User: The target is a conjugal transfer protein from Gilliamella.

Target sequence: MKSFSKKFLILLTLCCFSSSSFSNEISYEPSINSNDPCTVFICMAGKVKGISSSECSAPTKKFFSIVSKKHGKFNGGRTSNARNGFLGQCSIADPSMINKIISKFGTLRH

Starting nanobody, numbered sequentially rather than by an antibody scheme: DVQLVESGGGLVQPGGSLRLSCAASGRTSSIKSMGWFRQAPGKEREFIGAIVLIFDEAYYALSEKGRFTISRDNSKNTLYLQMNSLRPEDTAVYYCAARESLGLYSVSLVDYWGQGTLVTVSS

Advisor: The target–binder complexes are computer models, so every binding outcome is predicted rather than measured.

User: What does the binder swap p.Phe55Leu do? In CDR2, Phe55 rests against the target's Ile42, Gly46 and Ile51.

Advisor: This design comes out behind the starting one in the prediction, so Phe55 stays. Leucine still meets Gly46 and Ile51 but loses Ile42, probably because it is too small to span this nonpolar patch.

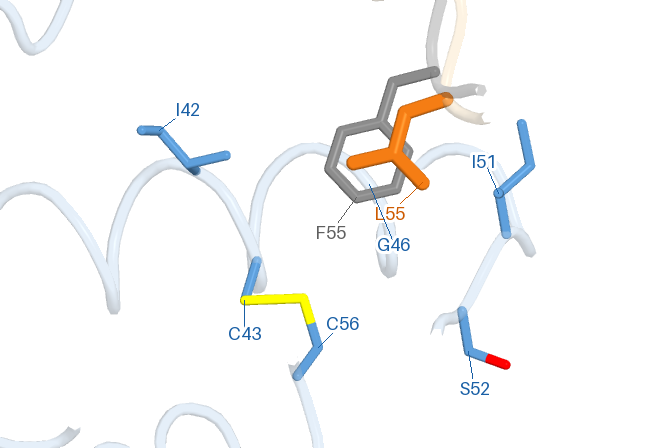
The p.Phe55Leu swap, with the old side chain gray, the new one orange, and target residues including Ile42, Gly46 and Ile51 blue. Throughout, dashed lines are the polar contacts of just the one model drawn; the text follows the consensus of the predictions, so the two can differ.

User: What about p.Leu109Ser? This CDR3 leucine has no lasting contact with the target.

Advisor: The prediction puts it behind the starting design, and the swap is dropped. Serine makes no stable contact either, but the binder's Tyr105 loses its packing against target Ile42. Leu109 may help hold the loop in shape.

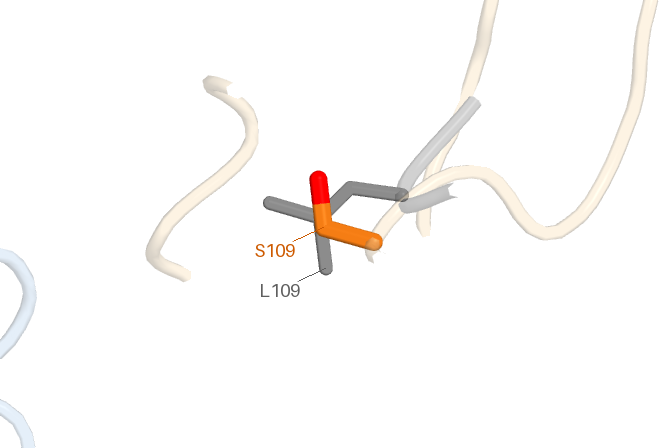
The p.Leu109Ser swap, with no target residue near enough to draw.

User: Ser101 in CDR3 hydrogen-bonds to the target's Glu55. How does p.Ser101His fare?

Advisor: It comes out ahead in the prediction and becomes the best design so far. Histidine keeps the hydrogen bond and also packs against target Ser31 and Glu55, although the binder's Lys32 stops packing against Glu55. The ring likely helps by covering more surface while remaining a polar partner.

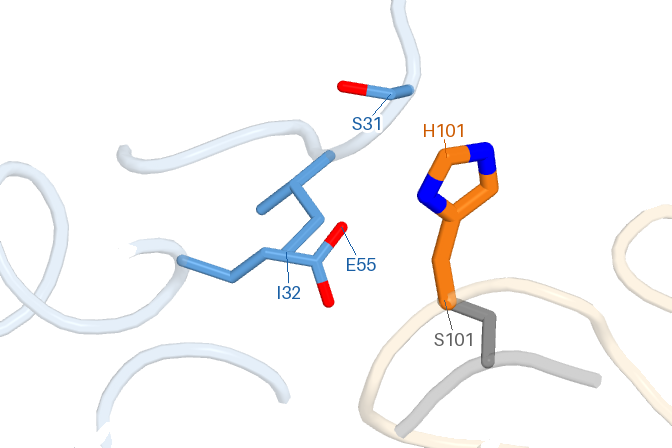
The p.Ser101His swap beside target Ser31, Ile32 and Glu55.

User: And p.Glu57Trp, in CDR2? The glutamate forms a salt bridge with target Lys49.

Advisor: In the prediction this comes out ahead of the best design so far, so Trp57 is carried forward with His101. Tryptophan lies against the target's Phe41, Ile42, Ala45, Lys49 and Met97. Burying that largely hydrophobic surface seems to outweigh losing both the salt bridge and a backbone hydrogen bond from binder Phe55 to Lys49.

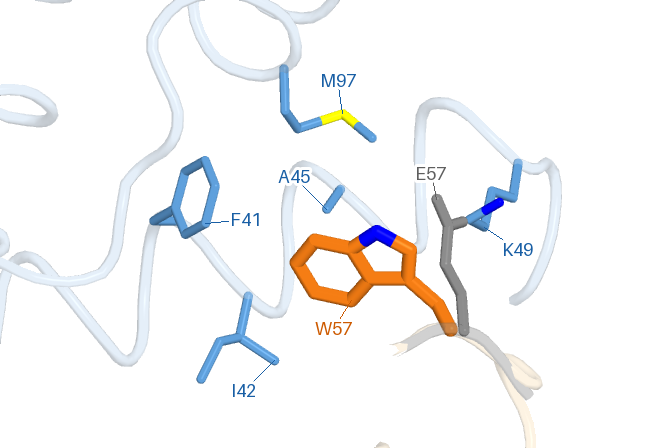
The p.Glu57Trp swap among target Phe41, Ile42, Ala45, Lys49 and Met97.

User: CDR3's Tyr105 hydrogen-bonds to target Asp36 and Thr39 and sits against Cys38, Ile42 and Ile92. What happens with p.Tyr105Thr?

Advisor: The design comes out about level in the prediction, and Tyr105 is retained. Threonine keeps only the Ile92 contact. The tyrosine's hydrogen bonds may bring little net gain, since those groups could otherwise bond with water.

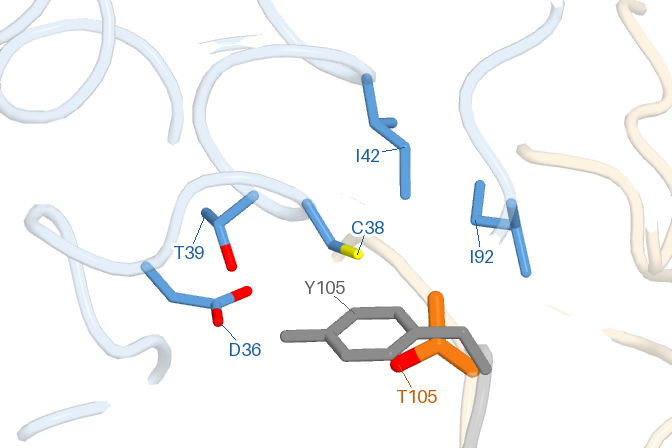
The p.Tyr105Thr swap with target Asp36, Cys38, Thr39, Ile42 and Ile92.

User: How about p.Lys32Asn in CDR1, where the lysine has a salt bridge to target Glu55?

Advisor: The predicted outcome hardly moves, so Lys32 stays. Asparagine only grazes Glu55, while the binder's Ile54 gains a contact with target Ser53. Perhaps the salt bridge is worth little, or the new packing offsets its loss.

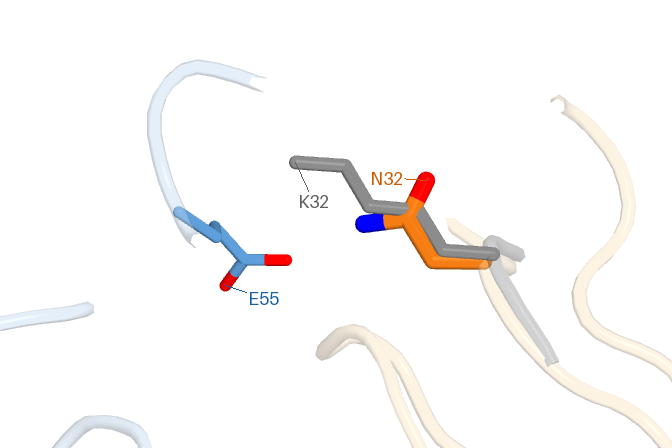
The p.Lys32Asn swap near target Glu55.

User: Val52 in CDR2 just brushes target Ile42. Does p.Val52Ala change anything?

Advisor: It roughly ties with the best design so far in the prediction and is not kept. Alanine has no consistent target contact. Elsewhere, binder Leu102 stops packing against target Glu55, and binder Tyr105 loses its links to target Thr39 and Ile42, which suggests these particular contacts are dispensable.

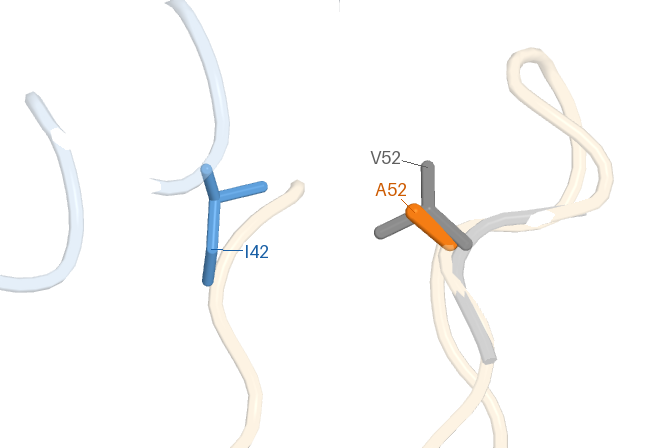
The p.Val52Ala swap next to target Ile42.

User: What does p.Tyr105Met do? It replaces the CDR3 tyrosine that touches target Asp36, Cys38, Thr39, Ile42 and Ile92.

Advisor: This design comes out far behind in the prediction, and tyrosine remains. The binder cannot be placed reliably on the target, so there are no new contacts to interpret. Because threonine is tolerated, losing the ring and its hydrogen bonds does not explain the result. A long, flexible methionine may suit this loop poorly.

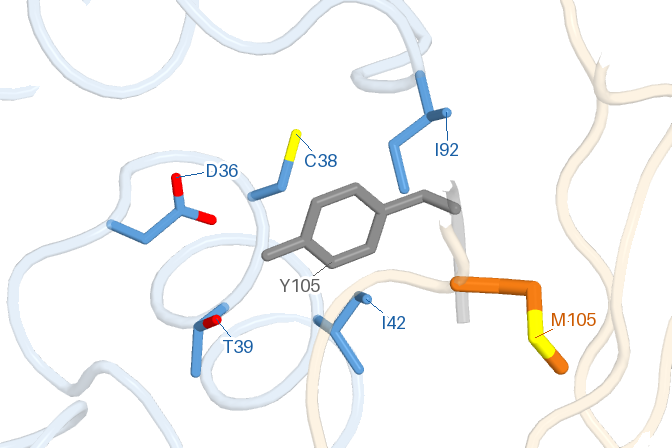
The p.Tyr105Met variant laid onto the earlier design's pose, with target Asp36, Cys38, Thr39, Ile42 and Ile92.

User: Leu102 in CDR3 leans on target Glu55 and hydrogen-bonds to it through its own backbone. What comes of p.Leu102Arg?

Advisor: The prediction leaves it far behind, so Leu102 stays. No trustworthy arrangement of the complex emerges. Although arginine could in principle pair with glutamate, its long, charged side chain may not fit where leucine sits.

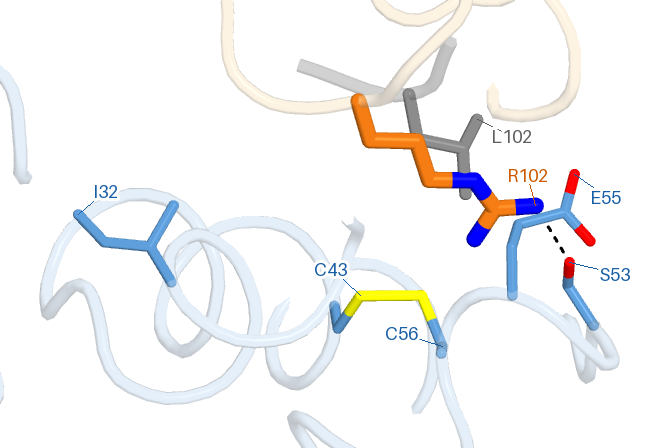
The p.Leu102Arg swap amid target Ile32, Cys43, Ser53, Glu55 and Cys56.

User: And p.Leu102Gly, at that same leucine against target Glu55?

Advisor: It also comes out far behind in the prediction and is discarded, again with the binder's placement uncertain. Glycine removes the side chain and loosens the backbone. Together, the two swaps suggest a need for moderate, nonpolar bulk, possibly to position the backbone hydrogen bond.

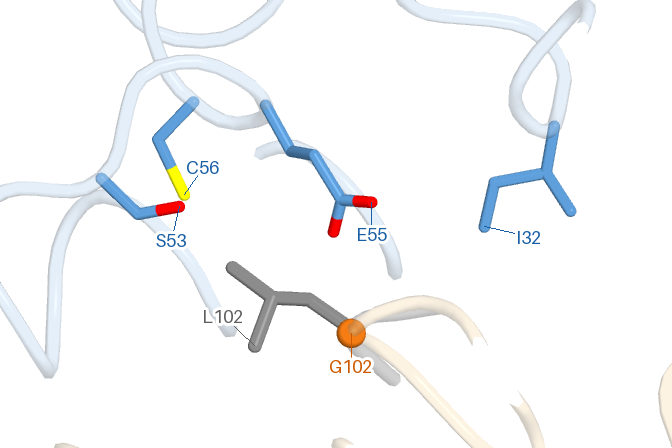
The p.Leu102Gly swap with target Ile32, Ser53, Glu55 and Cys56.

User: Tyr59 in CDR2 lies against target Ile42 and Ile92. How does p.Tyr59Phe compare?

Advisor: The two designs are about even in the prediction, and Tyr59 is kept. Phenylalanine touches both isoleucines too, so the hydroxyl appears to add little against these hydrocarbon side chains.

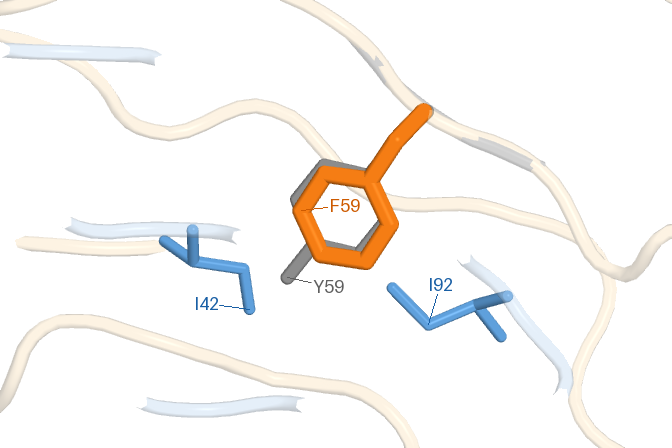
The p.Tyr59Phe swap beside target Ile42 and Ile92.

User: What if that tyrosine on the two target isoleucines changes by p.Tyr59Ile?

Advisor: That design comes out behind in the prediction and is set aside. Isoleucine still reaches both residues, but packing is lost between binder Trp57 and target Ile42, and between binder His101 and target Glu55. A flat aromatic ring may support the surrounding interface better than a branched chain.

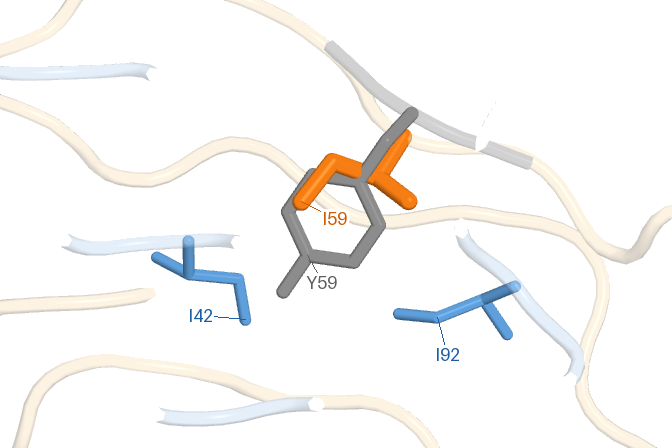
The p.Tyr59Ile swap beside target Ile42 and Ile92.

User: In the best design so far, CDR3's His101 contacts target Ile32 and Glu55, with a hydrogen bond to the latter. What about p.His101Asn?

Advisor: It falls far behind in the prediction, so histidine stays. Asparagine hydrogen-bonds to target Ser31 and packs against Ser31 and Ile32, but it lets go of Glu55. Binder Leu102 also loses its backbone bond to Glu55. The likely cost is the loop's weakened attachment to that glutamate in the model.

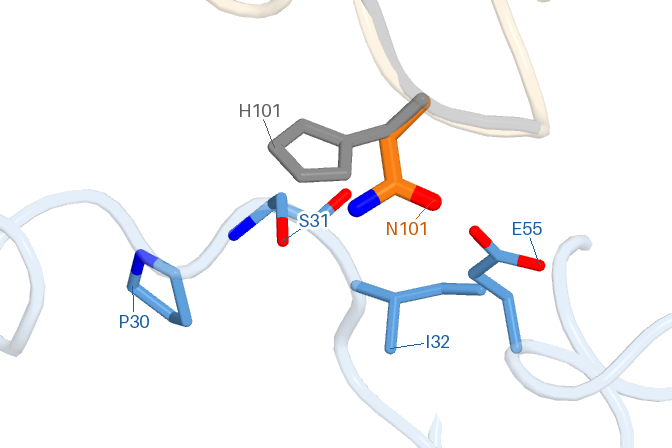
The p.His101Asn swap with target Pro30, Ser31, Ile32 and Glu55.

User: How does p.His101Gly do, taking away the same ring that meets target Ile32 and Glu55?

Advisor: The prediction places it behind the best design so far, and it is not adopted. Glycine scarcely reaches Glu55, and the backbone bond from binder Leu102 disappears again. This too points to Glu55 as an anchor, though the contacts do not settle why asparagine costs more.

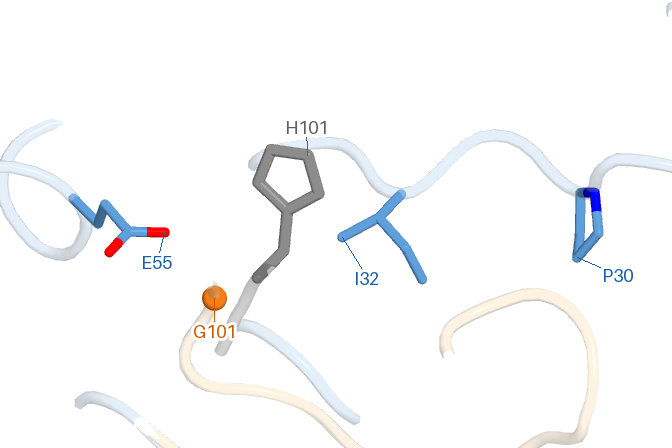
The p.His101Gly swap with target Pro30, Ile32 and Glu55.

User: Gly103 in CDR3 makes only glancing contact with target Ile42. What is the effect of p.Gly103Ser?

Advisor: The design comes out ahead in the prediction, so Ser103 joins His101 and Trp57. Serine lightly touches target Thr39 and Ile42, while binder Tyr105 loses its hydrogen bond to Thr39 and its packing against Ile42. These contacts do not explain the gain. One possibility is that replacing glycine steadies the loop.

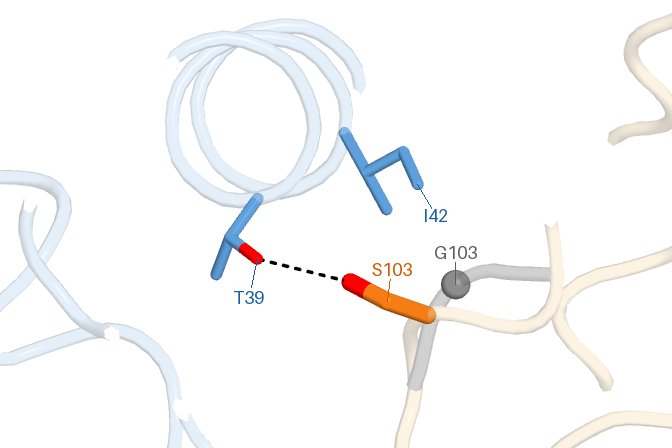
The p.Gly103Ser swap near target Thr39 and Ile42.

User: Trp57 in CDR2 covers target Phe41, Ile42, Ala45, Lys49 and Met97. Where does p.Trp57Asp land?

Advisor: Far behind in the prediction, so tryptophan is retained. Aspartate touches only Lys49, forming a salt bridge. Binder Phe55 regains its backbone bond to Lys49, and binder Ser103 settles against target Thr39. As with glutamate, a charge pair seems a poor substitute for covering the hydrophobic patch.

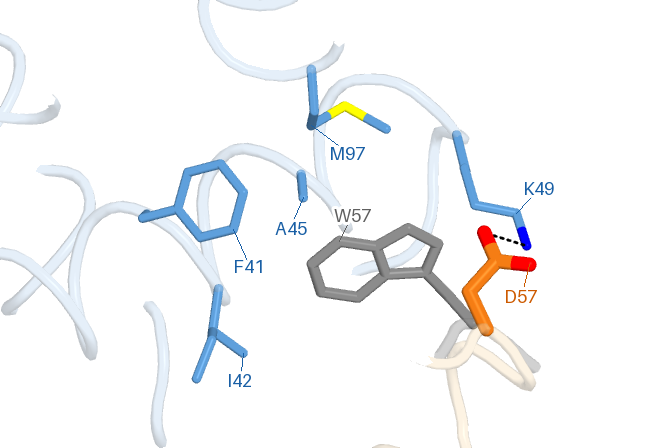
The p.Trp57Asp swap among target Phe41, Ile42, Ala45, Lys49 and Met97.

User: Which design is best overall?

Advisor: The one combining p.Glu57Trp, p.Ser101His and p.Gly103Ser. It comes out far ahead of the starting nanobody in the prediction, and its interface is modeled with confidence.

Its sequence: DVQLVESGGGLVQPGGSLRLSCAASGRTSSIKSMGWFRQAPGKEREFIGAIVLIFDWAYYALSEKGRFTISRDNSKNTLYLQMNSLRPEDTAVYYCAAREHLSLYSVSLVDYWGQGTLVTVSS

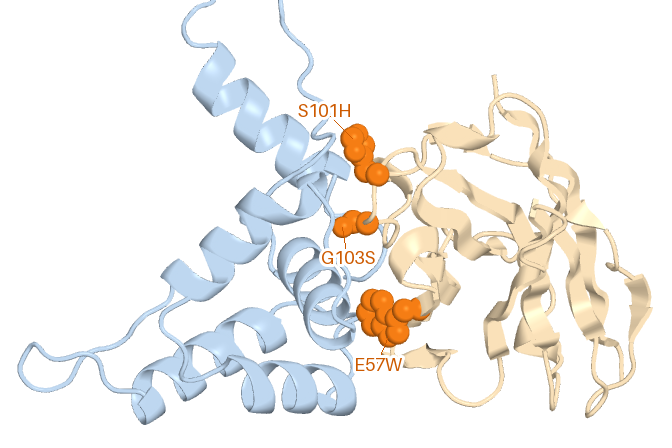
The whole final complex, with the target pale blue, the binder pale orange and the side chains that differ from the start as orange spheres.

User: What does this target want from a binder?

Advisor: The predictions favor aromatic CDR2 side chains over the hydrophobic surface around target Ile42. On the binder, that means tryptophan at 57, phenylalanine at 55, and tyrosine or phenylalanine at 59. The framework's Phe47 and Leu62 also cover target Ile92, though no swap tests them.

They also favor a CDR3 that holds target Glu55, with histidine at binder position 101 for packing and hydrogen bonding, and leucine at 102 for nonpolar bulk and a backbone bond. Serine is preferred to glycine at 103, and leucine to serine at 109, perhaps for loop shape. The binder tolerates asparagine at 32, alanine at 52 or threonine at 105, each without gain.

The binder changes to avoid, according to the predictions, are an acidic residue at 57, aliphatic replacements for the rings at 55 and 59, asparagine or glycine at 101, arginine or glycine at 102, and methionine at 105.